The target was a DNA-binding Lrp family transcriptional regulator from Hyphomicrobiales.

Target sequence: MKPVFLQLQCAPGKTYEVADALFEREIVSELYSTSGEYDLLMKIYIEEGQDIGKFINQNILDIPGIVRSLTTLTFTAF

Starting minibinder sequence: SELIIGETYQLTDKNGKQYTGRAEAKYIGDYYSFLAPDPDNPDRVLKFNARVTDDGITIRVVQAFDADSDAPFRPNQ

A model of the two together, with the target as the first chain:
């Protein structure tokens, strides 16, 4: 499994509702509140062979209150 | 109602199994991560994402991981 990081911007007042939904979907390795343009920084693991974009669309981006997202893939070196 | 990072707490999973875990990080809201030895395999350390429930006392496990690999873990499965 490789870690994938997402930064999520949430609609005003919706950040905690989004966080609850993410945790209850049992997909969150780590989830932090952050300063700046994004409200949440999330680490997830996606099983080998899964389409990363499809997984994110199906399990994350359908949550009400997410305004935009930025996905960061990682390399296996170091 | 906030937990103290570094302190030890009793965690309860969805099956009622209890673990003794040290709070390691606070996430957003009422969620925290914990590290605990696996009572069924002493060579394994588990990571738990858990929440403090509305009663302010019960800490319910949401998901467990093998602490070294960060892979999802399901005890007794």
């Amino acid at each position: 499994m490789k870690p994938v990081f997402l930064q999520l911007q949430c609609a005003p007042g919706k950040t905690y509702e989004v966080a609850d939904a993410l945790f209850e979907r049992e997909i969150v390795s780590e989830l932090y509140s952050t300063s700046g343009e994004y409200d949440l920084l999330m680490k997830i693991y996606i099983e080998e062979g899964q389409d990363i974009g499809k997984f994110i669309n199906q399990n994350i981006l359908d949550i009400p209150g997410i305004v935009r997202s930025l996905t960061t893939l990682t390399f296996t070196a170091f | 109602s906030e937990l103290i990072i570094g302190e030890t707490y009793q965690l309860t999973d969805k099956n009622g199994k209890q673990y003794t875990g040290r709070a390691e990080a606070k996430y957003i809201g009422d969620y925290y991560s914990f590290l605990a030895p696996d009572p069924d395999n002493p060579d394994r350390v588990l990571k738990f994402n858990a929440r403090v429930t509305d009663d302010g006392i019960t800490i319910r496990v949401v998901q467990a991981f093998d602490a070294d690999s960060d892979a999802p873990f399901r005890p007794n499965q």

All structures and rankings here are computed predictions of binding, and none was measured.

## Pro72

Swapping the binder's proline 72 to tyrosine gave a mutant that ranked far lower than the starting design. Pro72 sat in a loop against target Met1. The mutant could not be placed reliably on the target, so its contacts are unknown. The loop may have needed proline's rigidity or lacked room for a large ring.

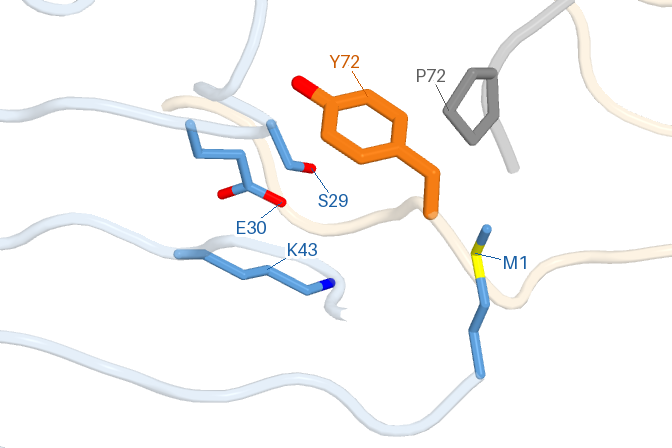
Proline 72 to tyrosine, laid onto the earlier pose, with the old side chain gray, the new one orange and target Met1, Ser29, Glu30 and Lys43 blue. The close-ups each come from a single predicted structure, whose polar contacts are dashed; the text goes by what most predictions agree on, which may be fewer bonds.

## Tyr27 and Arg60

Tyrosine 27 to methionine, together with arginine 60 to tyrosine, ranked higher and became the incumbent. On binder strand 2, Met27 kept the old tyrosine's contacts with target Phe23, Glu30, Leu31 and Tyr32. On strand 5, Tyr60 traded a salt bridge to target Glu24 for packing across Phe23, Glu24 and Glu26.

The pose shifted, bringing binder Ile28 against target Phe23 and Tyr32 and parting binder Gln63 from target Glu26. Fuller burial of Phe23 may explain the gain, though neither swap can be credited alone.

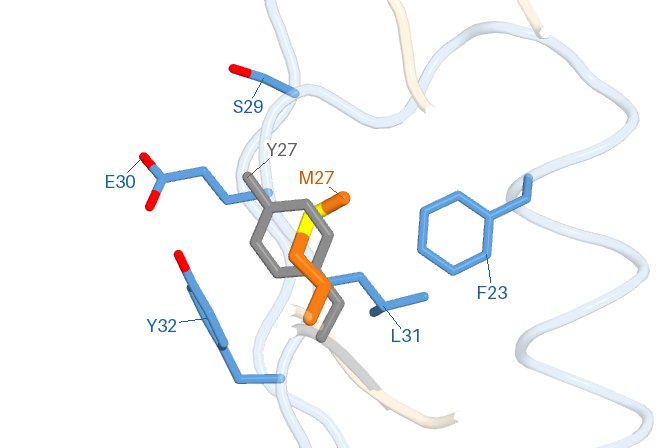
Tyrosine 27 to methionine, with target Phe23, Ser29, Glu30, Leu31 and Tyr32.

## Lys26

Lysine 26 to histidine ranked lower than the incumbent. Either side chain at this strand 2 position only grazed target Tyr32. Elsewhere, binder Ile28 and Asn49 lost contact with target Phe23, which may have outweighed gains such as a salt bridge from binder Lys14 to target Glu26.

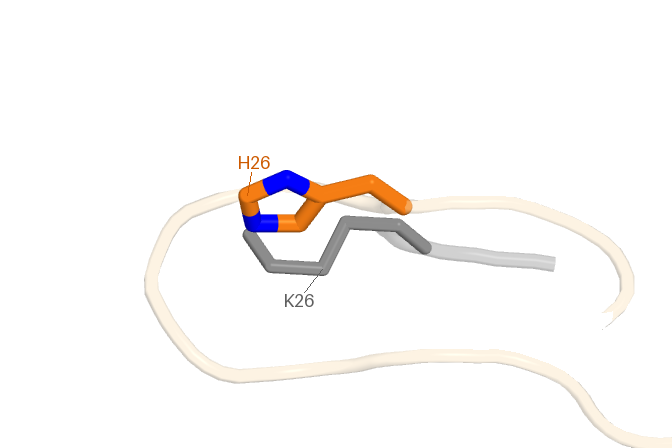
Lysine 26 to histidine, with no target residue near enough to draw.

## Lys47

With lysine 47 changed to leucine, the design ranked higher, and the swap was kept. On strand 4, Lys47 had rested against target Ser29 and hydrogen-bonded to its backbone. Leucine retained the packing, while binder Ser33 took up a bond to the Ser29 backbone.

Binder Phe65 also gained contact with target Tyr45, and binder Phe73 with target Glu30, although Met27 and Ile28 left target Tyr32 and binder Arg74 lost its bond to the Tyr45 backbone. Leucine plausibly filled this spot without the cost of partly burying a charge.

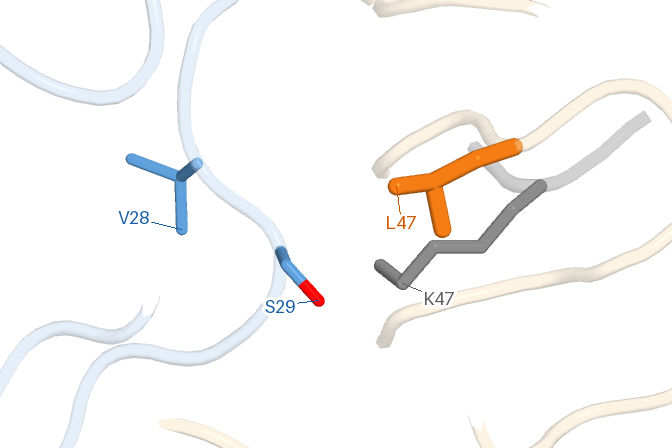
Lysine 47 to leucine, beside target Val28 and Ser29.

## Leu47 and Phe73

A mutant combining leucine 47 to phenylalanine with phenylalanine 73 to arginine ranked about level with the incumbent, which stayed. Phe47 lay against target Ser29 as leucine had. In the loop, Arg73 gave up the contact with target Glu30 and only brushed Lys43 and Tyr45. The swaps may each have been neutral, or their effects may have cancelled.

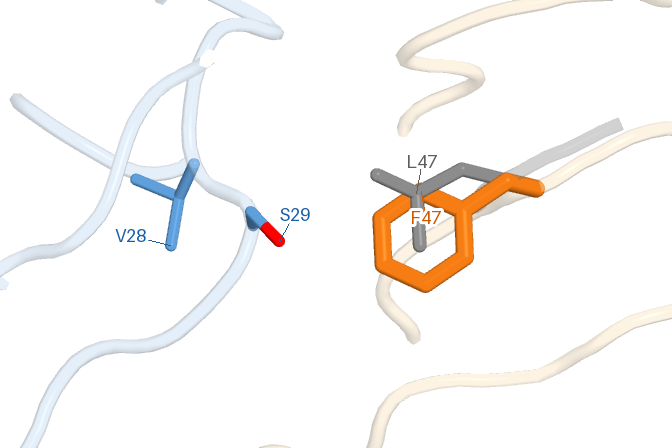
Leucine 47 to phenylalanine, beside target Val28 and Ser29.

## Asn49 and Ala64

Pairing asparagine 49 to alanine with alanine 64 to leucine sent the ranking far lower. On strand 4, Ala49 still touched target Phe23 but could not supply asparagine's hydrogen bond to the backbone of target Val28. On strand 5, Leu64 lost alanine's faint contact with target Met1. The missing bond is a plausible cost, but either swap could have contributed.

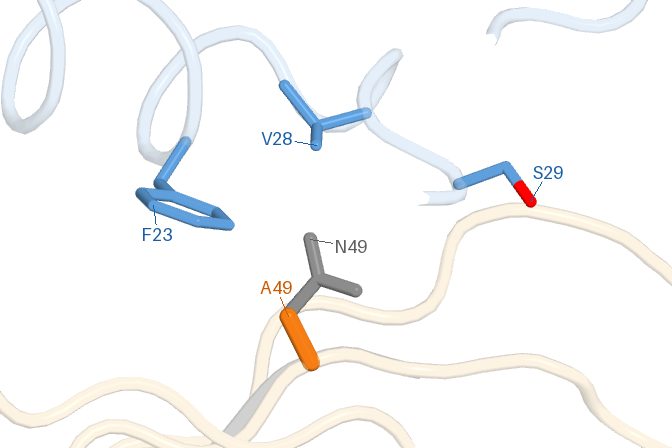
Asparagine 49 to alanine, with target Phe23, Val28 and Ser29.

## Phe65

Phenylalanine 65 to glutamate ranked lower. The ring on strand 5 had lain against target Met1 and Tyr45, whereas glutamate scarcely reached Met1. Binder Ser33 also lost its bond to target Ser29, and binder Phe73 its contact with target Glu30. A carboxylate was probably a poor partner for these largely nonpolar methionine and tyrosine side chains.

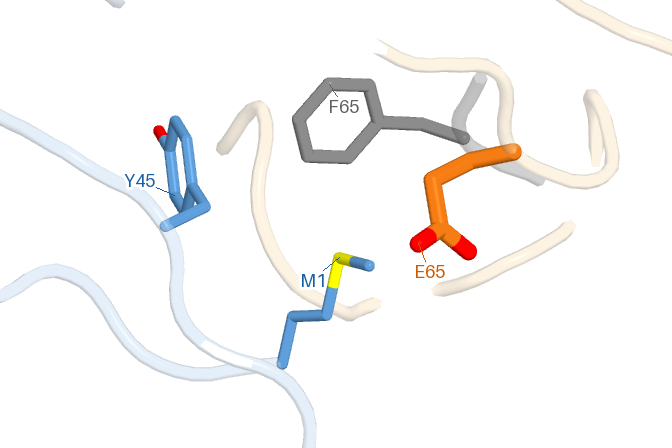
Phenylalanine 65 to glutamate, with target Met1 and Tyr45.

## Ala64

The mutant carrying only alanine 64 to valine ranked lower. Alanine's marginal contact with target Met1 disappeared, and valine found no lasting partner. So small a change in contacts explains little, but the result and the earlier leucine mutant both fit a position with little room for bulk.

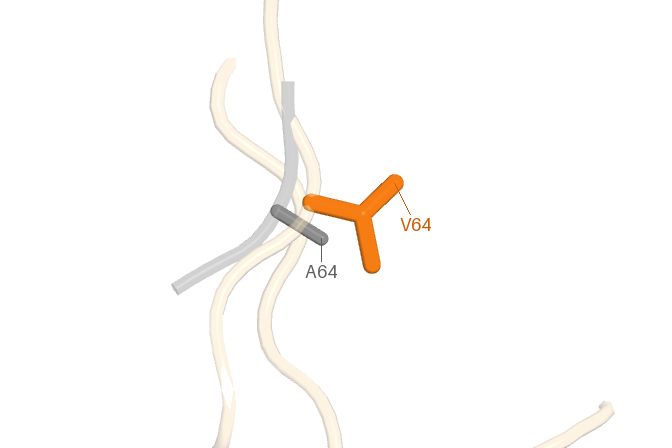
Alanine 64 to valine, with no target residue within drawing range.

## Val61

Changing valine 61 to leucine left the ranking essentially unchanged, and the incumbent stood. Both residues on strand 5 only skimmed target Glu26. Binder Gln63 gained a hydrogen bond to the backbone of target Tyr45, without evident benefit.

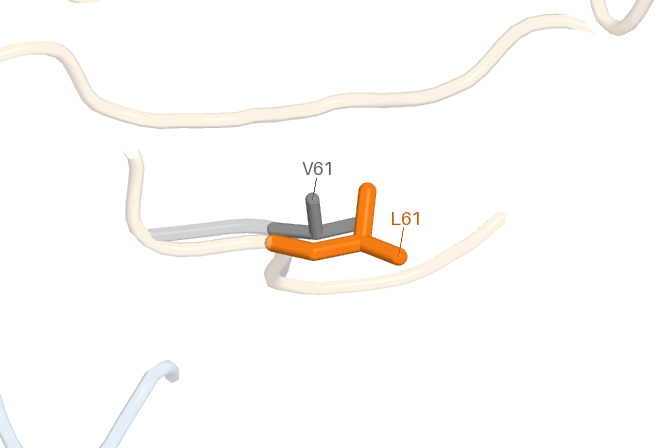
Valine 61 to leucine, with no target residue close enough to show.

## Met27 and Tyr60

Methionine 27 to phenylalanine plus tyrosine 60 to lysine ranked far lower. Phe27 kept methionine's contacts and added target Tyr32. Lys60 formed a salt bridge with target Glu24 and stayed against Glu26, but lacked tyrosine's contact with Phe23. Binder Ile28 also came off Phe23, so uncovering that target ring may have hurt, although the pair did not show which swap mattered more.

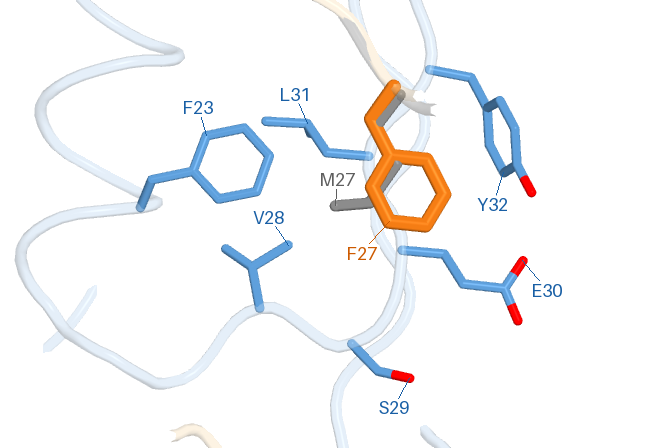
Methionine 27 to phenylalanine, with target Phe23 and Val28 through Tyr32.

## Phe65 again

When phenylalanine 65 was swapped to arginine, the mutant ranked far lower. Arginine held no stable contact where the ring had met target Met1 and Tyr45, and binder Ser33 lost its bond to target Ser29. With both charges disfavored here, the likely cause was the loss of nonpolar packing.

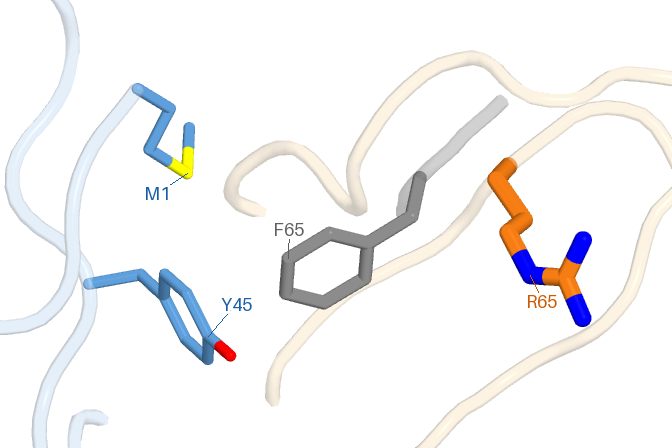
Phenylalanine 65 to arginine, with target Met1 and Tyr45.

## Val61 again

Valine 61 to proline ranked higher, making this mutant the incumbent. Like valine, proline made only glancing contact with target Glu26. Further along the binder, Gln63 gained a hydrogen bond to the backbone of target Tyr45, and Asp70 to that of target Met1.

The Gln63 bond had also appeared with Leu61, so it was unlikely to be the whole explanation. Proline restricts the backbone and may have held strand 5 and the following loop in a more suitable shape.

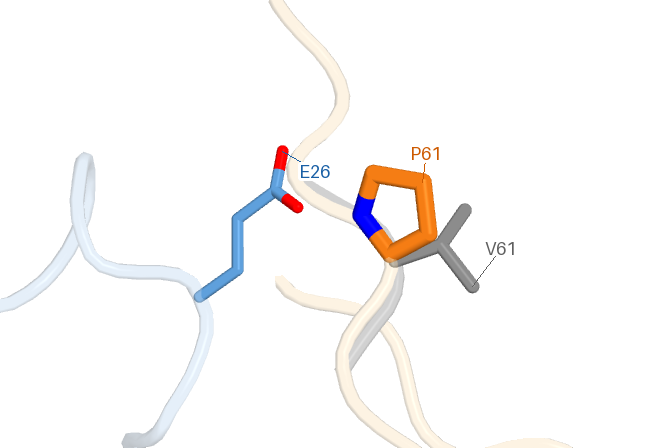
Valine 61 to proline, beside target Glu26.

## Pro61

Proline 61 to aspartate ranked far lower than the new incumbent. Asp61 pressed against target Glu26, putting like charges close together. Binder Ile28 left target Phe23, and binder Ser33 and Leu47 lost their hold on target Ser29. Repulsion and the loss of proline's constraint probably outweighed a new salt bridge from binder Arg51 to target Asp20.

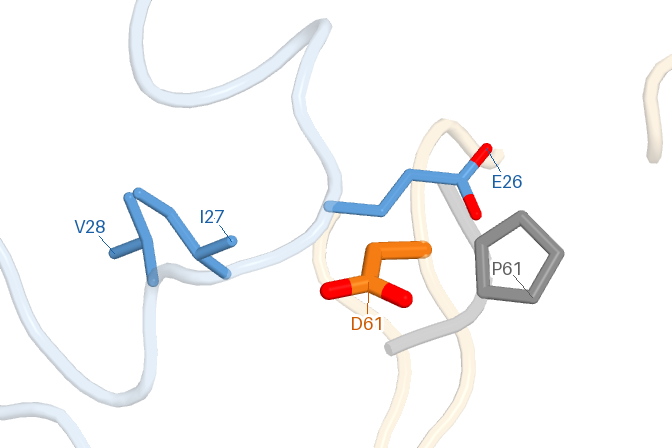
Proline 61 to aspartate, with target Glu26, Ile27 and Val28.

## Ser33

A lower ranking followed the swap of serine 33 to aspartate. The serine on strand 3 had hydrogen-bonded to the backbone of target Ser29, while aspartate made only slight contact with Ser29 and Glu30. Binder Asp70 also lost its bond to target Met1. A charged aspartate cannot donate a hydrogen bond as a hydroxyl can, and it was probably unwelcome near Glu30.

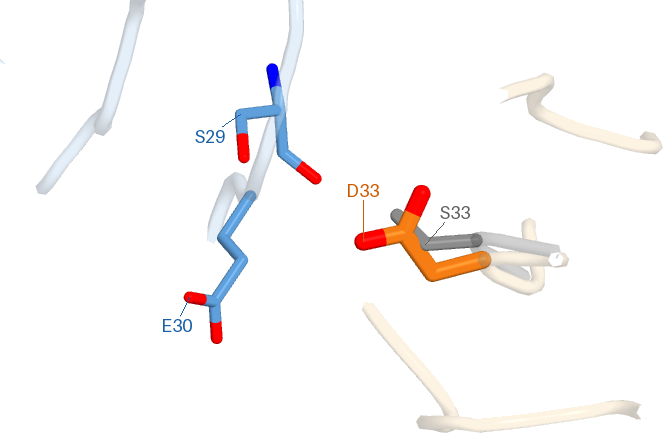
Serine 33 to aspartate, with target Ser29 and Glu30.

## Leu47

Leucine 47 to methionine ranked lower. Methionine still met target Ser29, but binder Asp70 lost its bond to target Met1 and binder Phe73 came away from target Glu30. Being nonpolar was apparently not enough, and leucine's branched, less flexible shape may have better supported the surrounding interface.

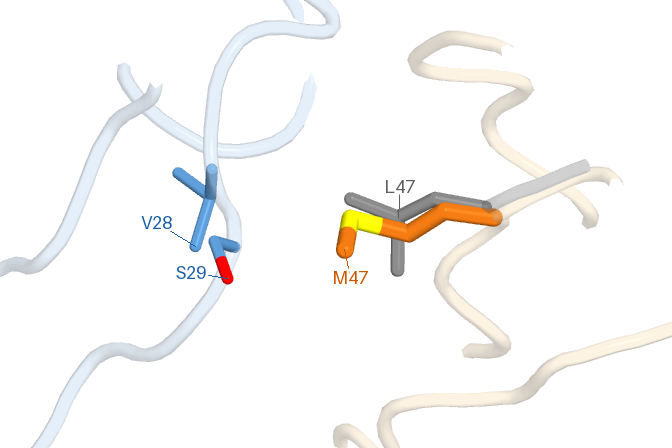
Leucine 47 to methionine, beside target Val28 and Ser29.

## Phe73

The mutant with phenylalanine 73 changed to glutamine ranked far lower. The loop ring had leaned on target Glu30, whereas glutamine only grazed target Tyr45. The bonds from binder Ser33 and Asp70 to the target backbone vanished too, suggesting that the ring helped seat this region. Arginine had been tolerated here alongside Phe47, perhaps because that added ring compensated.

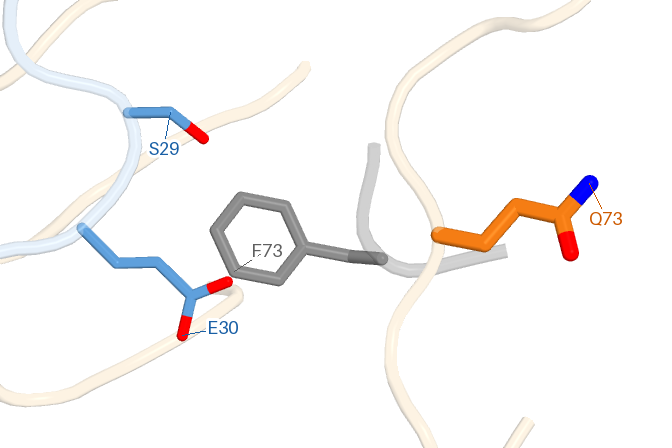
Phenylalanine 73 to glutamine, with target Ser29 and Glu30.

## Tyr31 and Gln63

Together, tyrosine 31 to proline and glutamine 63 to methionine ranked far lower. No trustworthy placement of the mutant emerged. On strand 3, Tyr31 had hydrogen-bonded to target Asp20 and lain against Phe23, while Gln63 on strand 5 had bonded to the backbone of target Tyr45. Neither replacement is suited to those bonds, and proline may also have disrupted strand 3, but the effects could not be separated.

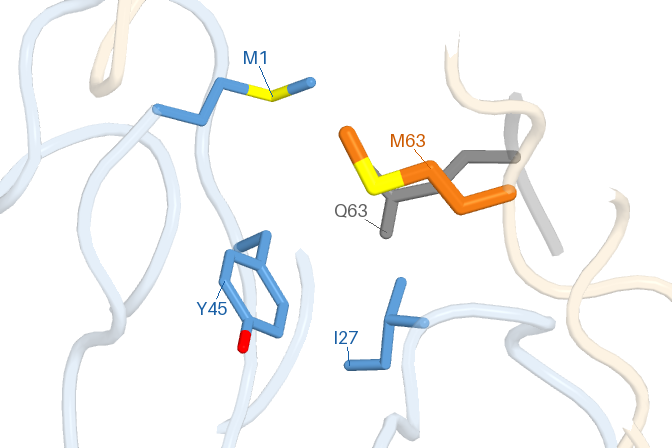
Glutamine 63 to methionine, laid onto the earlier pose, with target Met1, Ile27 and Tyr45.

## Tyr60

On its own, tyrosine 60 to lysine ranked lower. Lysine again made a salt bridge with target Glu24 and touched Glu26 while giving up Phe23, and binder Tyr31 lost its bond to target Asp20. This isolated swap supported the inference that an aromatic ring against Phe23 served better here than a charge pair.

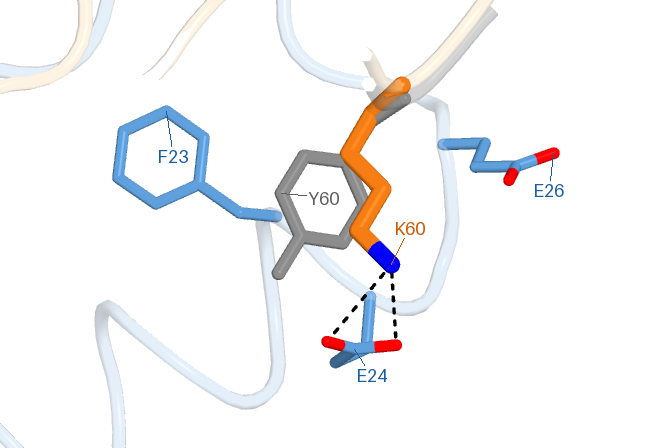
Tyrosine 60 to lysine, with target Phe23, Glu24 and Glu26.

## The resulting design

The best design carried tyrosine 27 to methionine, lysine 47 to leucine, arginine 60 to tyrosine and valine 61 to proline. It ranked far higher than the start, and its interface was predicted with confidence.

Final sequence: SELIIGETYQLTDKNGKQYTGRAEAKMIGDYYSFLAPDPDNPDRVLLFNARVTDDGITIYPVQAFDADSDAPFRPNQ

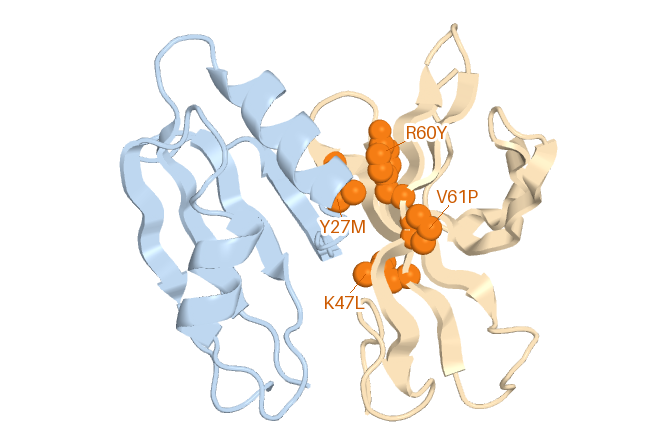
The whole final complex, with the target pale blue, the binder pale orange and the side chains that differ from the start as orange spheres.

## What the predictions favored

The predictions favored a binder that surrounded target Phe23, here with Met27, Ile28, Tyr31, Asn49 and Tyr60. At binder position 60, tyrosine was preferred to lysine despite the acidic target residues nearby. Binder Ile28, never swapped, also reached target Tyr16 and Ala19 and paired backbone to backbone with target Leu31.

Elsewhere, the favored binder side chains were leucine at 47 against target Ser29, phenylalanine at 65 against target Met1 and Tyr45, and phenylalanine at 73 against target Glu30. The binder's polar Ser33, Asn49, Gln63 and Asp70 hydrogen-bonded to the target backbone. Shape seemed to matter even where contact was limited, with proline preferred at 61 and 72 and a small alanine at 64.

The predictions argued against acidic residues at binder positions 33 and 61, near target Glu30 and Glu26, and against either charge at 65, glutamine at 73, and added bulk at 64 or 72. They also disfavored gaining a salt bridge at the expense of packing around target Phe23.